The starting design was a 123-residue nanobody (VHH), modelled against a polymerase nucleotidyl transferase domain-containing protein from Actinomycetes. All structures and binding outcomes here were computed rather than measured.

Target sequence: MKNYRASRFRPSTALGRIVVKHRDQILALARTYKATNVRVFGSLARGEDDDASDIDLLVDLEPGADLFDLAALDVELERLLGRPVDVVPARLLKPNAAVTAAADAKQL

Starting nanobody: QVQLQESGGGLVQAGGSLRLTCALSERTSNIKVMGWFRQPPGKEREFVASLGWRRGNTHYTDSVKGRFTISRDNAENTLYLQMNSLKTEDTAVYYCAAMVRDTGDRGTYEEYWGQGTQVTVSS

Here is the predicted structure of the unmutated complex.
């Protein structure tokens, strides 16, 4: 697989700073649930998020992981961050969604 | 309380097809994921397929890729598993599972399971 390197996420909003503040905890939780290469995408990555925005995270799934693992991760991240989180596996997105997510993605 | 009810199981010859249905018995406002697991005779329950509700993304265990299709009906909160080109090793009790938040909005998603439906594939 080609190794994609997204630009580093630099927060410009209050929500973005909360995400970066908890970076190590987010990465540790992701690994527990078989997800790696955690990236921020969507409005948060573009600095266009507001108080109502979800936190969109893009990940790679390890072998043996399924979408129930990611759903459990969503729940744990929501508890950690106080906001809804949507963890999305890059390889399982439909093609047009994958292009959009890749264009926005920033490395956590 | 959310409950899941599977249907569509039965006896079919190898090479045949079955369609499993899983219906939620109660109204819910938030589904994170639904999917199918199976327990073959004498073995532990194993993952088959899942569908992320928001984005519609799907994931399959390798042994069913290209033969099984997971899909949904959003209006009815119903999940389907179309099983084609069935093999004897697909014989199992099939379970529907979901992670949902009840309409009561306690801020918590819970994992729910159906009672299972028997699929038997004869040679």
């Amino acid at each position: 697989m080609k190794n994609y390197r997204a630009s580093r996420f630099r927060p410009s909003t209050a929500l973005g700073r909360i995400v970066v503040k908890h970076r190590d905890q987010i990465l540790a939780l992701a690994r527990t649930y078989k997800a790696t290469n955690v990236r921020v995408f969507g409005s948060l990555a573009r600095g266009e998020d507001d108080d109502a925005s979800d936190i969109d995270l893009l990940v790679d799934l390890e072998p043996g992981a399924d979408l129930f693992d990611l759903a459990a991760l969503d729940v744990e991240l929501e508890r950690l961050l106080g906001r809804p989180v949507d963890v999305v596996p890059a390889r399982l997105l439909k093609p047009n969604a994958a292009v959009t997510a890749a264009a926005d993605a920033k490395q956590l | 309380q959310v409950q899941l009810q599977e249907s569509g199981g039965g006896l079919v010859q190898a090479g045949g097809s079955l369609r499993l249905t899983c219906a939620l018995s109660e109204r819910t406002s938030n589904i994170k994921v639904m999917g199918w697991f199976r327990q073959p005779p004498g073995k532990e329950r194993e993952f088959v397929a899942s569908l992320g509700w928001r984005r519609g993304n799907t994931h399959y265990t390798d042994s069913v890729k290209g033969r099984f299709t997971i899909s949904r009906d959003n209006a009815e909160n119903t999940l389907y598993l179309q099983m084609n080109s069935l093999k004897t090793e697909d014989t199992a009790v099939y379970y529907c599972a979901a992670m949902v938040r009840d309409t009561g909005d306690r801020g918590t998603y819970e994992e729910y399971w159906g009672q299972g439906t028997q699929v038997t594939v004869s040679s």

Numbering runs sequentially along each chain, without an antibody scheme. The nanobody sat against a target helix, with binder V33, F37, S50, A97 and M99 covering target L67, F68, A71 and A72. Binder K32, R54, R55 and R101 formed salt bridges with acidic target residues. Every replacement below was made in the binder, on the best design so far.

## Candidate 1: K32L+N57Y

With K32L+N57Y, predicted affinity increased relative to the start. In CDR1, leucine gave up lysine's salt bridge to target D74 and hydrogen bond to the V85 backbone, resting against target A71 instead. In CDR2, asparagine had reached only target L92, whereas tyrosine covered V88, P89, L92 and L93. Burying this hydrophobic patch plausibly outweighed the lost polar contacts, though neither replacement was tested alone. Both were carried forward.

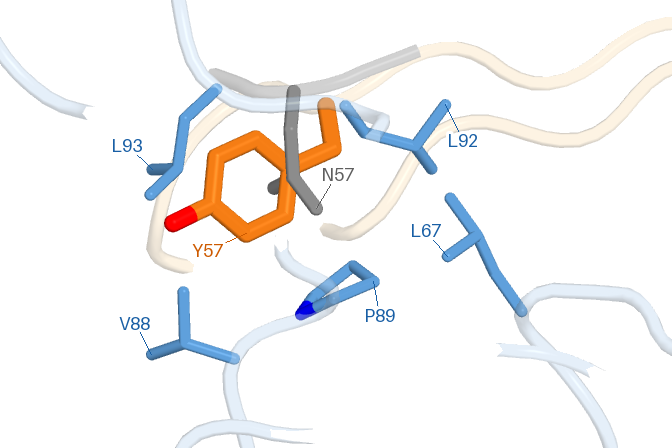
N57Y, with the old side chain gray, the new one orange, and target L67, V88, P89, L92 and L93 blue. These views use one predicted model apiece and draw its polar contacts as dashes; the description keeps to bonds found in a majority of the models.

## Candidate 2: G52A+Y57T

The G52A+Y57T variant's predicted grip was looser than before. Threonine kept none of tyrosine's contacts, and the nanobody adopted a different pose, with its position 52 grazing target V75 instead of L67. Either the lost ring or the added methyl in CDR2 could have been responsible. The pair was dropped.

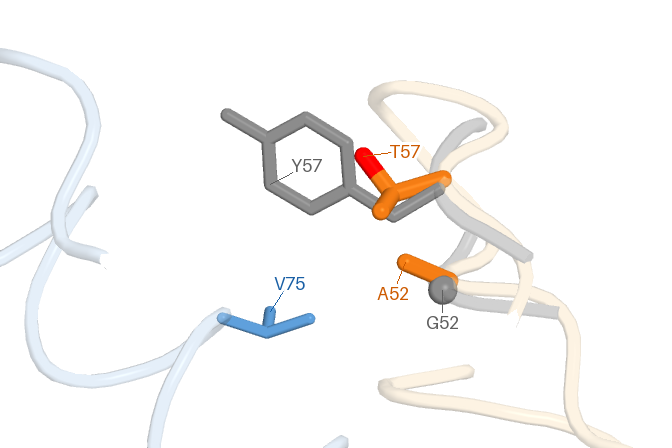
G52A+Y57T with target V75, the old binder superimposed on the new pose.

## Candidate 3: V33I+G107S

V33I+G107S was predicted to be affinity-reducing and was discarded. In CDR1, isoleucine kept target L67 and A71 but exchanged F68 for L70. In CDR3, serine lay against target R79, where glycine had made a backbone hydrogen bond. The pose shifted and binder Y57 lost target P89 and L92, suggesting that small additions can disturb packing elsewhere.

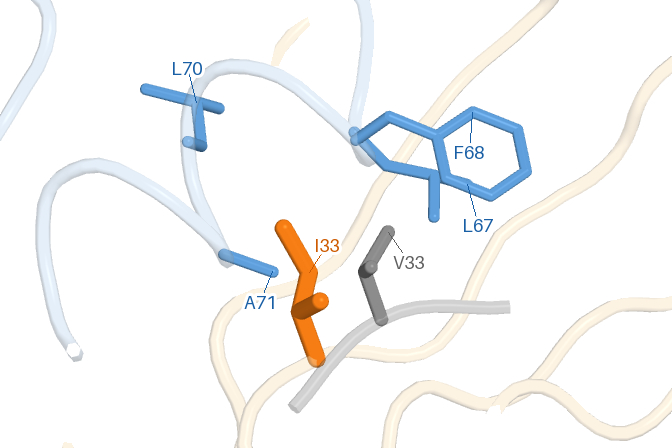
V33I with target L67, F68, L70 and A71.

## Candidate 4: A97M

With A97M, computed affinity roughly matched the best design so far. At the base of CDR3, methionine contacted target F68 as alanine had, and binder F47 also reached that ring. The longer, flexible side chain seemed tolerated without benefit, so alanine stayed.

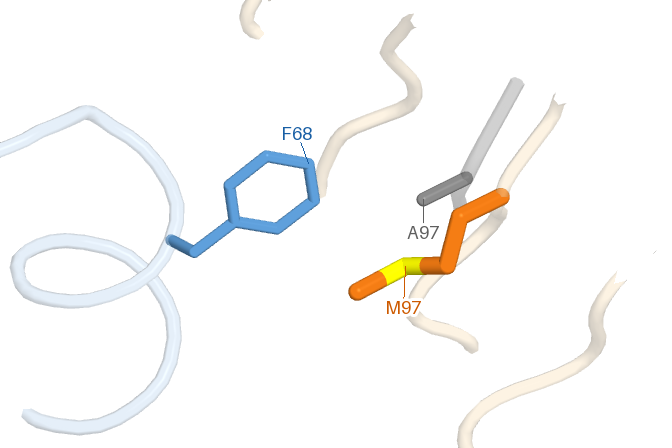
A97M with target F68.

## Candidate 5: V33A+G35L

The modelled grip of V33A+G35L was far looser, and the pair was rejected. In CDR1, valine had covered target L67, F68 and A71, while glycine just brushed F68. The variant could not be placed reliably, so lost packing at 33 and crowding at 35 remained conjectures.

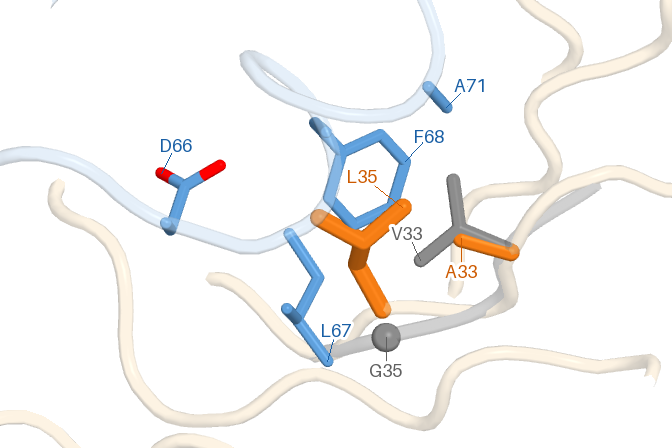
V33A+G35L superimposed on the earlier pose, with target D66, L67, F68 and A71.

## Candidate 6: Y57K+G107P

Y57K+G107P came out about affinity-neutral in the prediction and was not kept. Lysine left the hydrophobic patch for salt bridges with target D74 and D86. Proline met target L29 and hydrogen-bonded through backbone to T32, replacing glycine's link to R79. Because the pose was different, the tie said little about either residue's fit in the earlier arrangement.

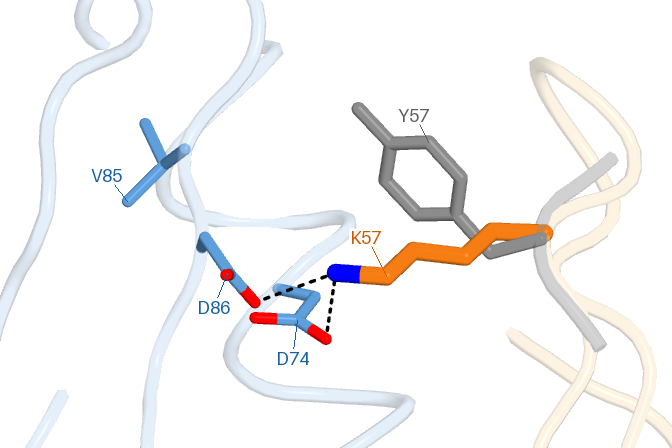
Y57K with target D74, V85 and D86, the old binder superimposed on the new pose.

## Candidate 7: G35N

With G35N, predicted affinity fell sharply. Like glycine, asparagine only grazed target F68, but binder F37, S50 and A97 all lost that ring, while binder E111 gained it. Having no side chain at this CDR1 position probably left room for F68 to settle among its partners. Glycine stayed.

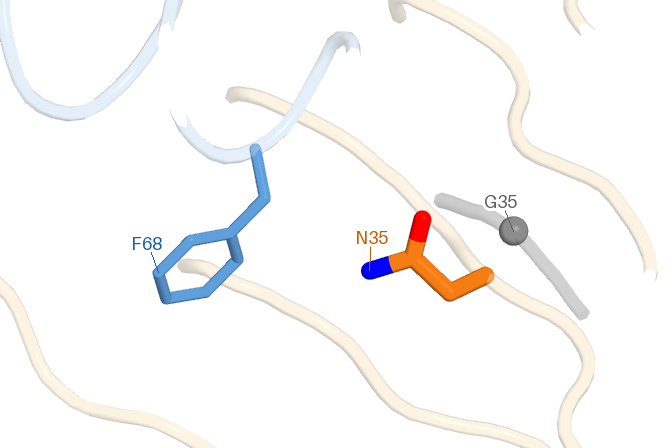
G35N with target F68.

## Candidate 8: M34Q+M99V

The M34Q+M99V variant's expected grip was much looser, and it was set aside. In CDR3, methionine had spanned target F68, A71 and A72, but the shorter valine reached only F68. In CDR1, glutamine lost a faint contact with F68. Position 34 usually faces the nanobody's core, so polarity there may also have hurt.

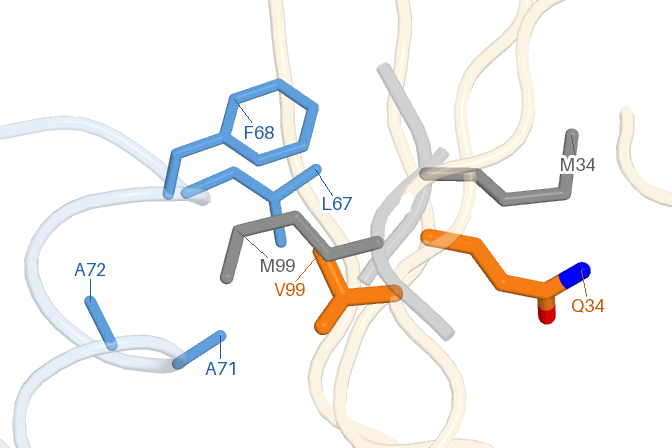
M34Q+M99V with target L67, F68, A71 and A72.

## Candidate 9: G35E+A97L

G35E+A97L was computed to be strongly affinity-reducing and was dropped. Neither new residue held target F68, the pose shifted, and binder F37 lost the ring too. Since position 97 had tolerated methionine, a charged side chain at 35, beside a hydrophobic ring, was the likelier cause.

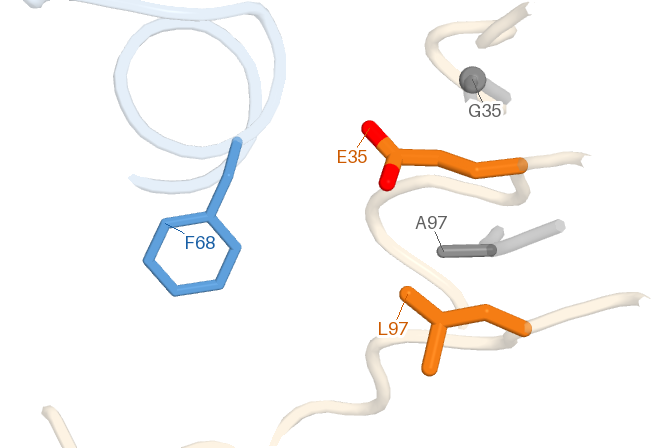
G35E+A97L with target F68.

## Candidate 10: H59L

With H59L, predicted affinity rose above the best design so far. This CDR2 position kept its contacts with target D66 and L67 while losing a hydrogen bond to the A65 backbone. Leucine may have suited the nonpolar L67 better, though the contacts alone did not explain the gain. H59L was carried forward.

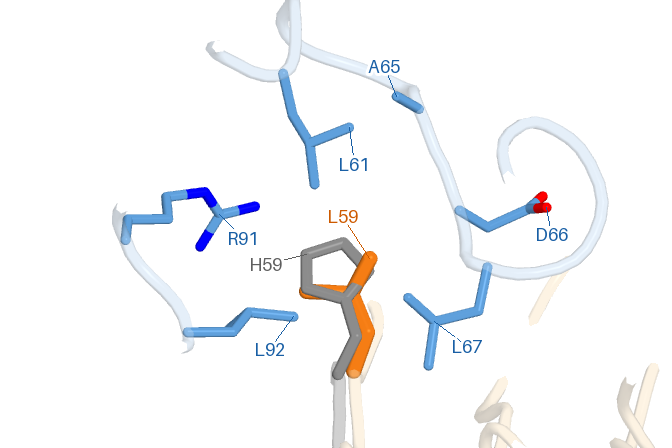
H59L with target A65, D66, L67 and L92.

## Candidate 11: T58L

The T58L variant's modelled grip was hardly tighter or looser than before. Both side chains only skimmed target L67 and L92, so this CDR2 position apparently offered extra hydrophobic bulk little to bury against. Threonine stayed.

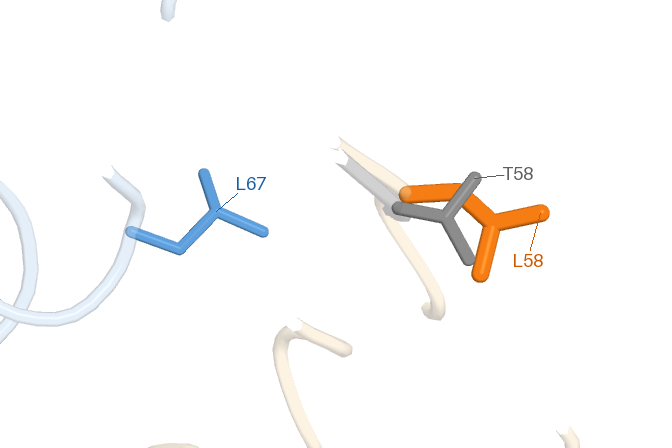
T58L with target L67.

## Candidate 12: Y57F+T108R

Y57F+T108R was predicted to be affinity-enhancing, and both were kept. In the preceding design, tyrosine had contacted target P89 and L92; phenylalanine reached V88 and L93 as well. In CDR3, threonine had grazed target V75 and R79, and arginine now put a like charge near R79. That looked unfavorable, making the less polar ring the more plausible contributor, although it was not isolated.

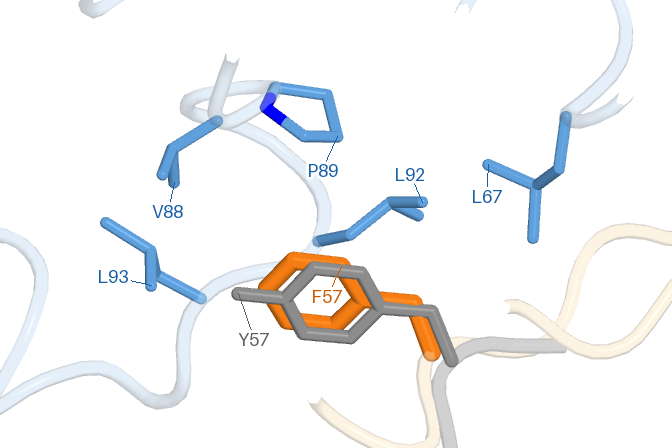
Y57F with target L67, V88, P89, L92 and L93.

## Candidate 13: V33K+R101N

With V33K+R101N, computed affinity dropped steeply. Lysine gained a salt bridge to target D74 but abandoned valine's contacts with L67 and F68, and the pose shifted. In CDR3, asparagine lost arginine's bridge to target E78. The new ion pair apparently could not repay these losses, and neither replacement was kept.

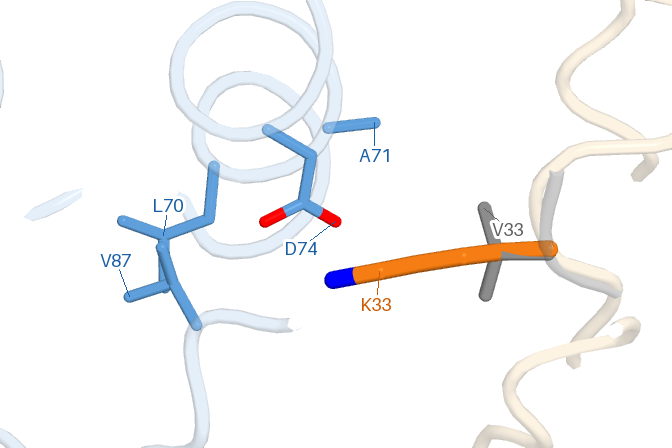
V33K with target L70, A71, D74 and V87, the old binder superimposed on the new pose.

## Candidate 14: G35F+Y109L

The predicted grip of G35F+Y109L was far looser, and the pair was discarded. In CDR3, leucine preserved tyrosine's contacts with target A72 and V75. Phenylalanine pressed against target F68, but binder V33 lost that ring and binder S50 lost its hydrogen bond to the target L67 backbone. Bulk at 35 probably disrupted its neighbors' fit.

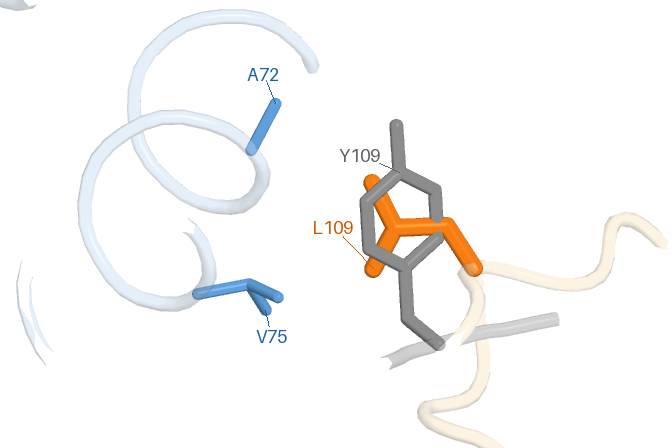
Y109L with target A72 and V75.

## Candidate 15: G107N+Y109R

G107N+Y109R was modelled as roughly affinity-neutral and was not adopted. Asparagine retained the backbone hydrogen bond to target R79 and added packing there. Arginine kept target A72 and V75, adding a hydrogen bond to target Y33 and a salt bridge to E76. The cost of desolvating polar groups, or binder R106's lost packing against target E78, may have cancelled these gains.

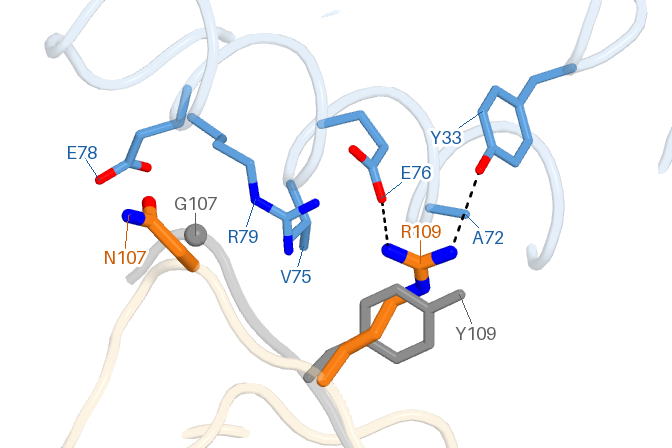
G107N+Y109R with target Y33, A72, V75, E76, E78 and R79.

## Candidate 16: L32W+R101E

With L32W+R101E, expected affinity decreased greatly. Tryptophan lay against target D74 and V75, where leucine had only brushed A71 and V75. Glutamate, however, turned the salt bridge with target E78 into an encounter between negative charges, the likelier source of harm. The pair was rejected.

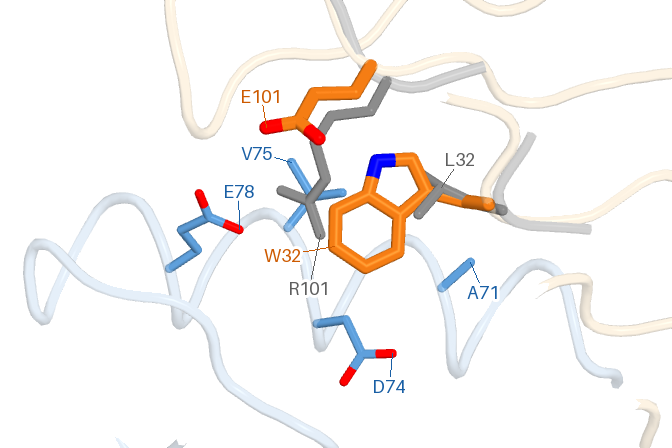
L32W+R101E with target A71, D74, V75 and E78.

## Candidate 17: R55E+R101N

The R55E+R101N variant's computed grip was much looser. In CDR2, arginine had paired with target D86 and rested on V88; glutamate instead faced D86 with a like charge. Asparagine again lost the bridge to target E78. Both replacements plausibly eroded charge complementarity, and both arginines stayed.

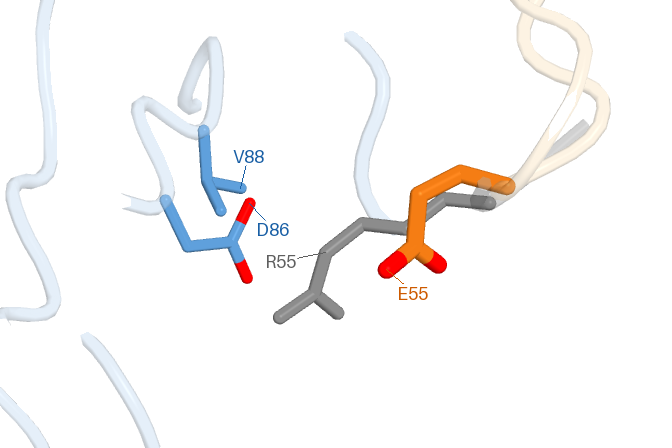
R55E with target D86 and V88.

## Candidate 18: G35N+T58Y

G35N+T58Y was predicted to be strongly affinity-reducing and was dropped. Tyrosine remained peripheral, grazing target L92. Asparagine now contacted target F68, but binder S50 lost both that ring and its hydrogen bond to L67. Given its earlier effect alone, G35N probably accounted for the decline.

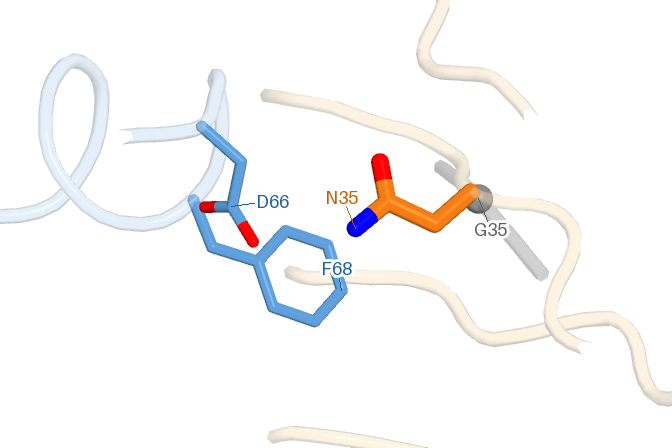
G35N with target D66 and F68.

## Candidate 19: F57L+L59R

With F57L+L59R, predicted affinity fell far below the best design so far, and neither was kept. The pair removed the ring covering target V88, P89, L92 and L93, and put a charge where leucine had met D66 and L67. Either could have unsettled CDR2, but no trustworthy pose emerged to show how.

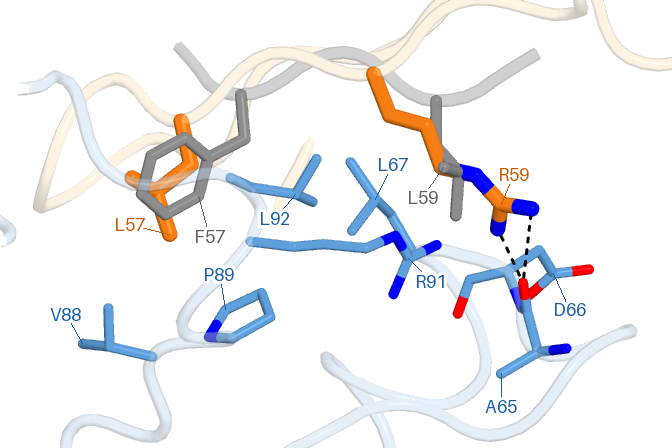
F57L+L59R superimposed on the earlier pose, with target D66, L67, V88, P89, L92 and L93.

## The final design

The overall best was candidate 12, carrying K32L+N57F+H59L+T108R relative to the start. Its predicted binding was far better than the starting design's, and its interface was modelled with confidence.

Final sequence: QVQLQESGGGLVQAGGSLRLTCALSERTSNILVMGWFRQPPGKEREFVASLGWRRGFTLYTDSVKGRFTISRDNAENTLYLQMNSLKTEDTAVYYCAAMVRDTGDRGRYEEYWGQGTQVTVSS

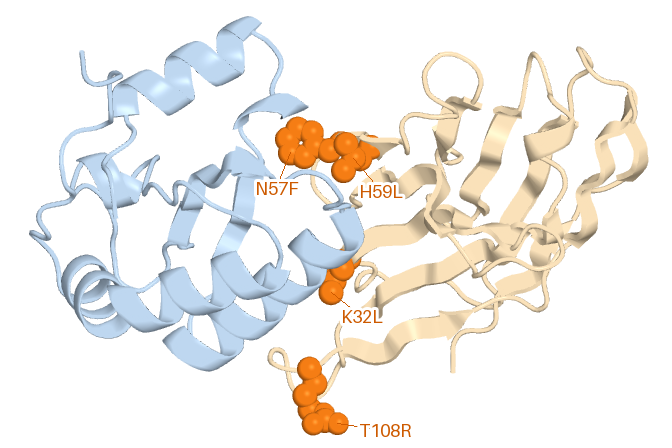
The final complex, with the target pale blue, the binder pale orange, and side chains differing from the start as orange spheres.

The predictions favored a close hydrophobic fit around target L67, F68, A71 and A72, supplied by binder V33, F37, S50, A97 and M99, with glycine at 35. They also favored leucine at binder 59 beside target L67, and an aromatic ring at binder 57 over target V88, P89, L92 and L93, although the evidence for 57 came from paired replacements. The separate worth of binder L32 and R108 remained unknown.

Around this core, the predictions favored keeping arginines at binder 55 and 101, opposite target D86 and E78. Extra bulk at binder 58 or 97, or extra polar contacts from 107 and 109, brought no clear gain. The clearest thing to avoid was a side chain at binder 35. Paired replacements also argued against removing or reversing those arginine charges, changing binder V33 or shortening binder M99.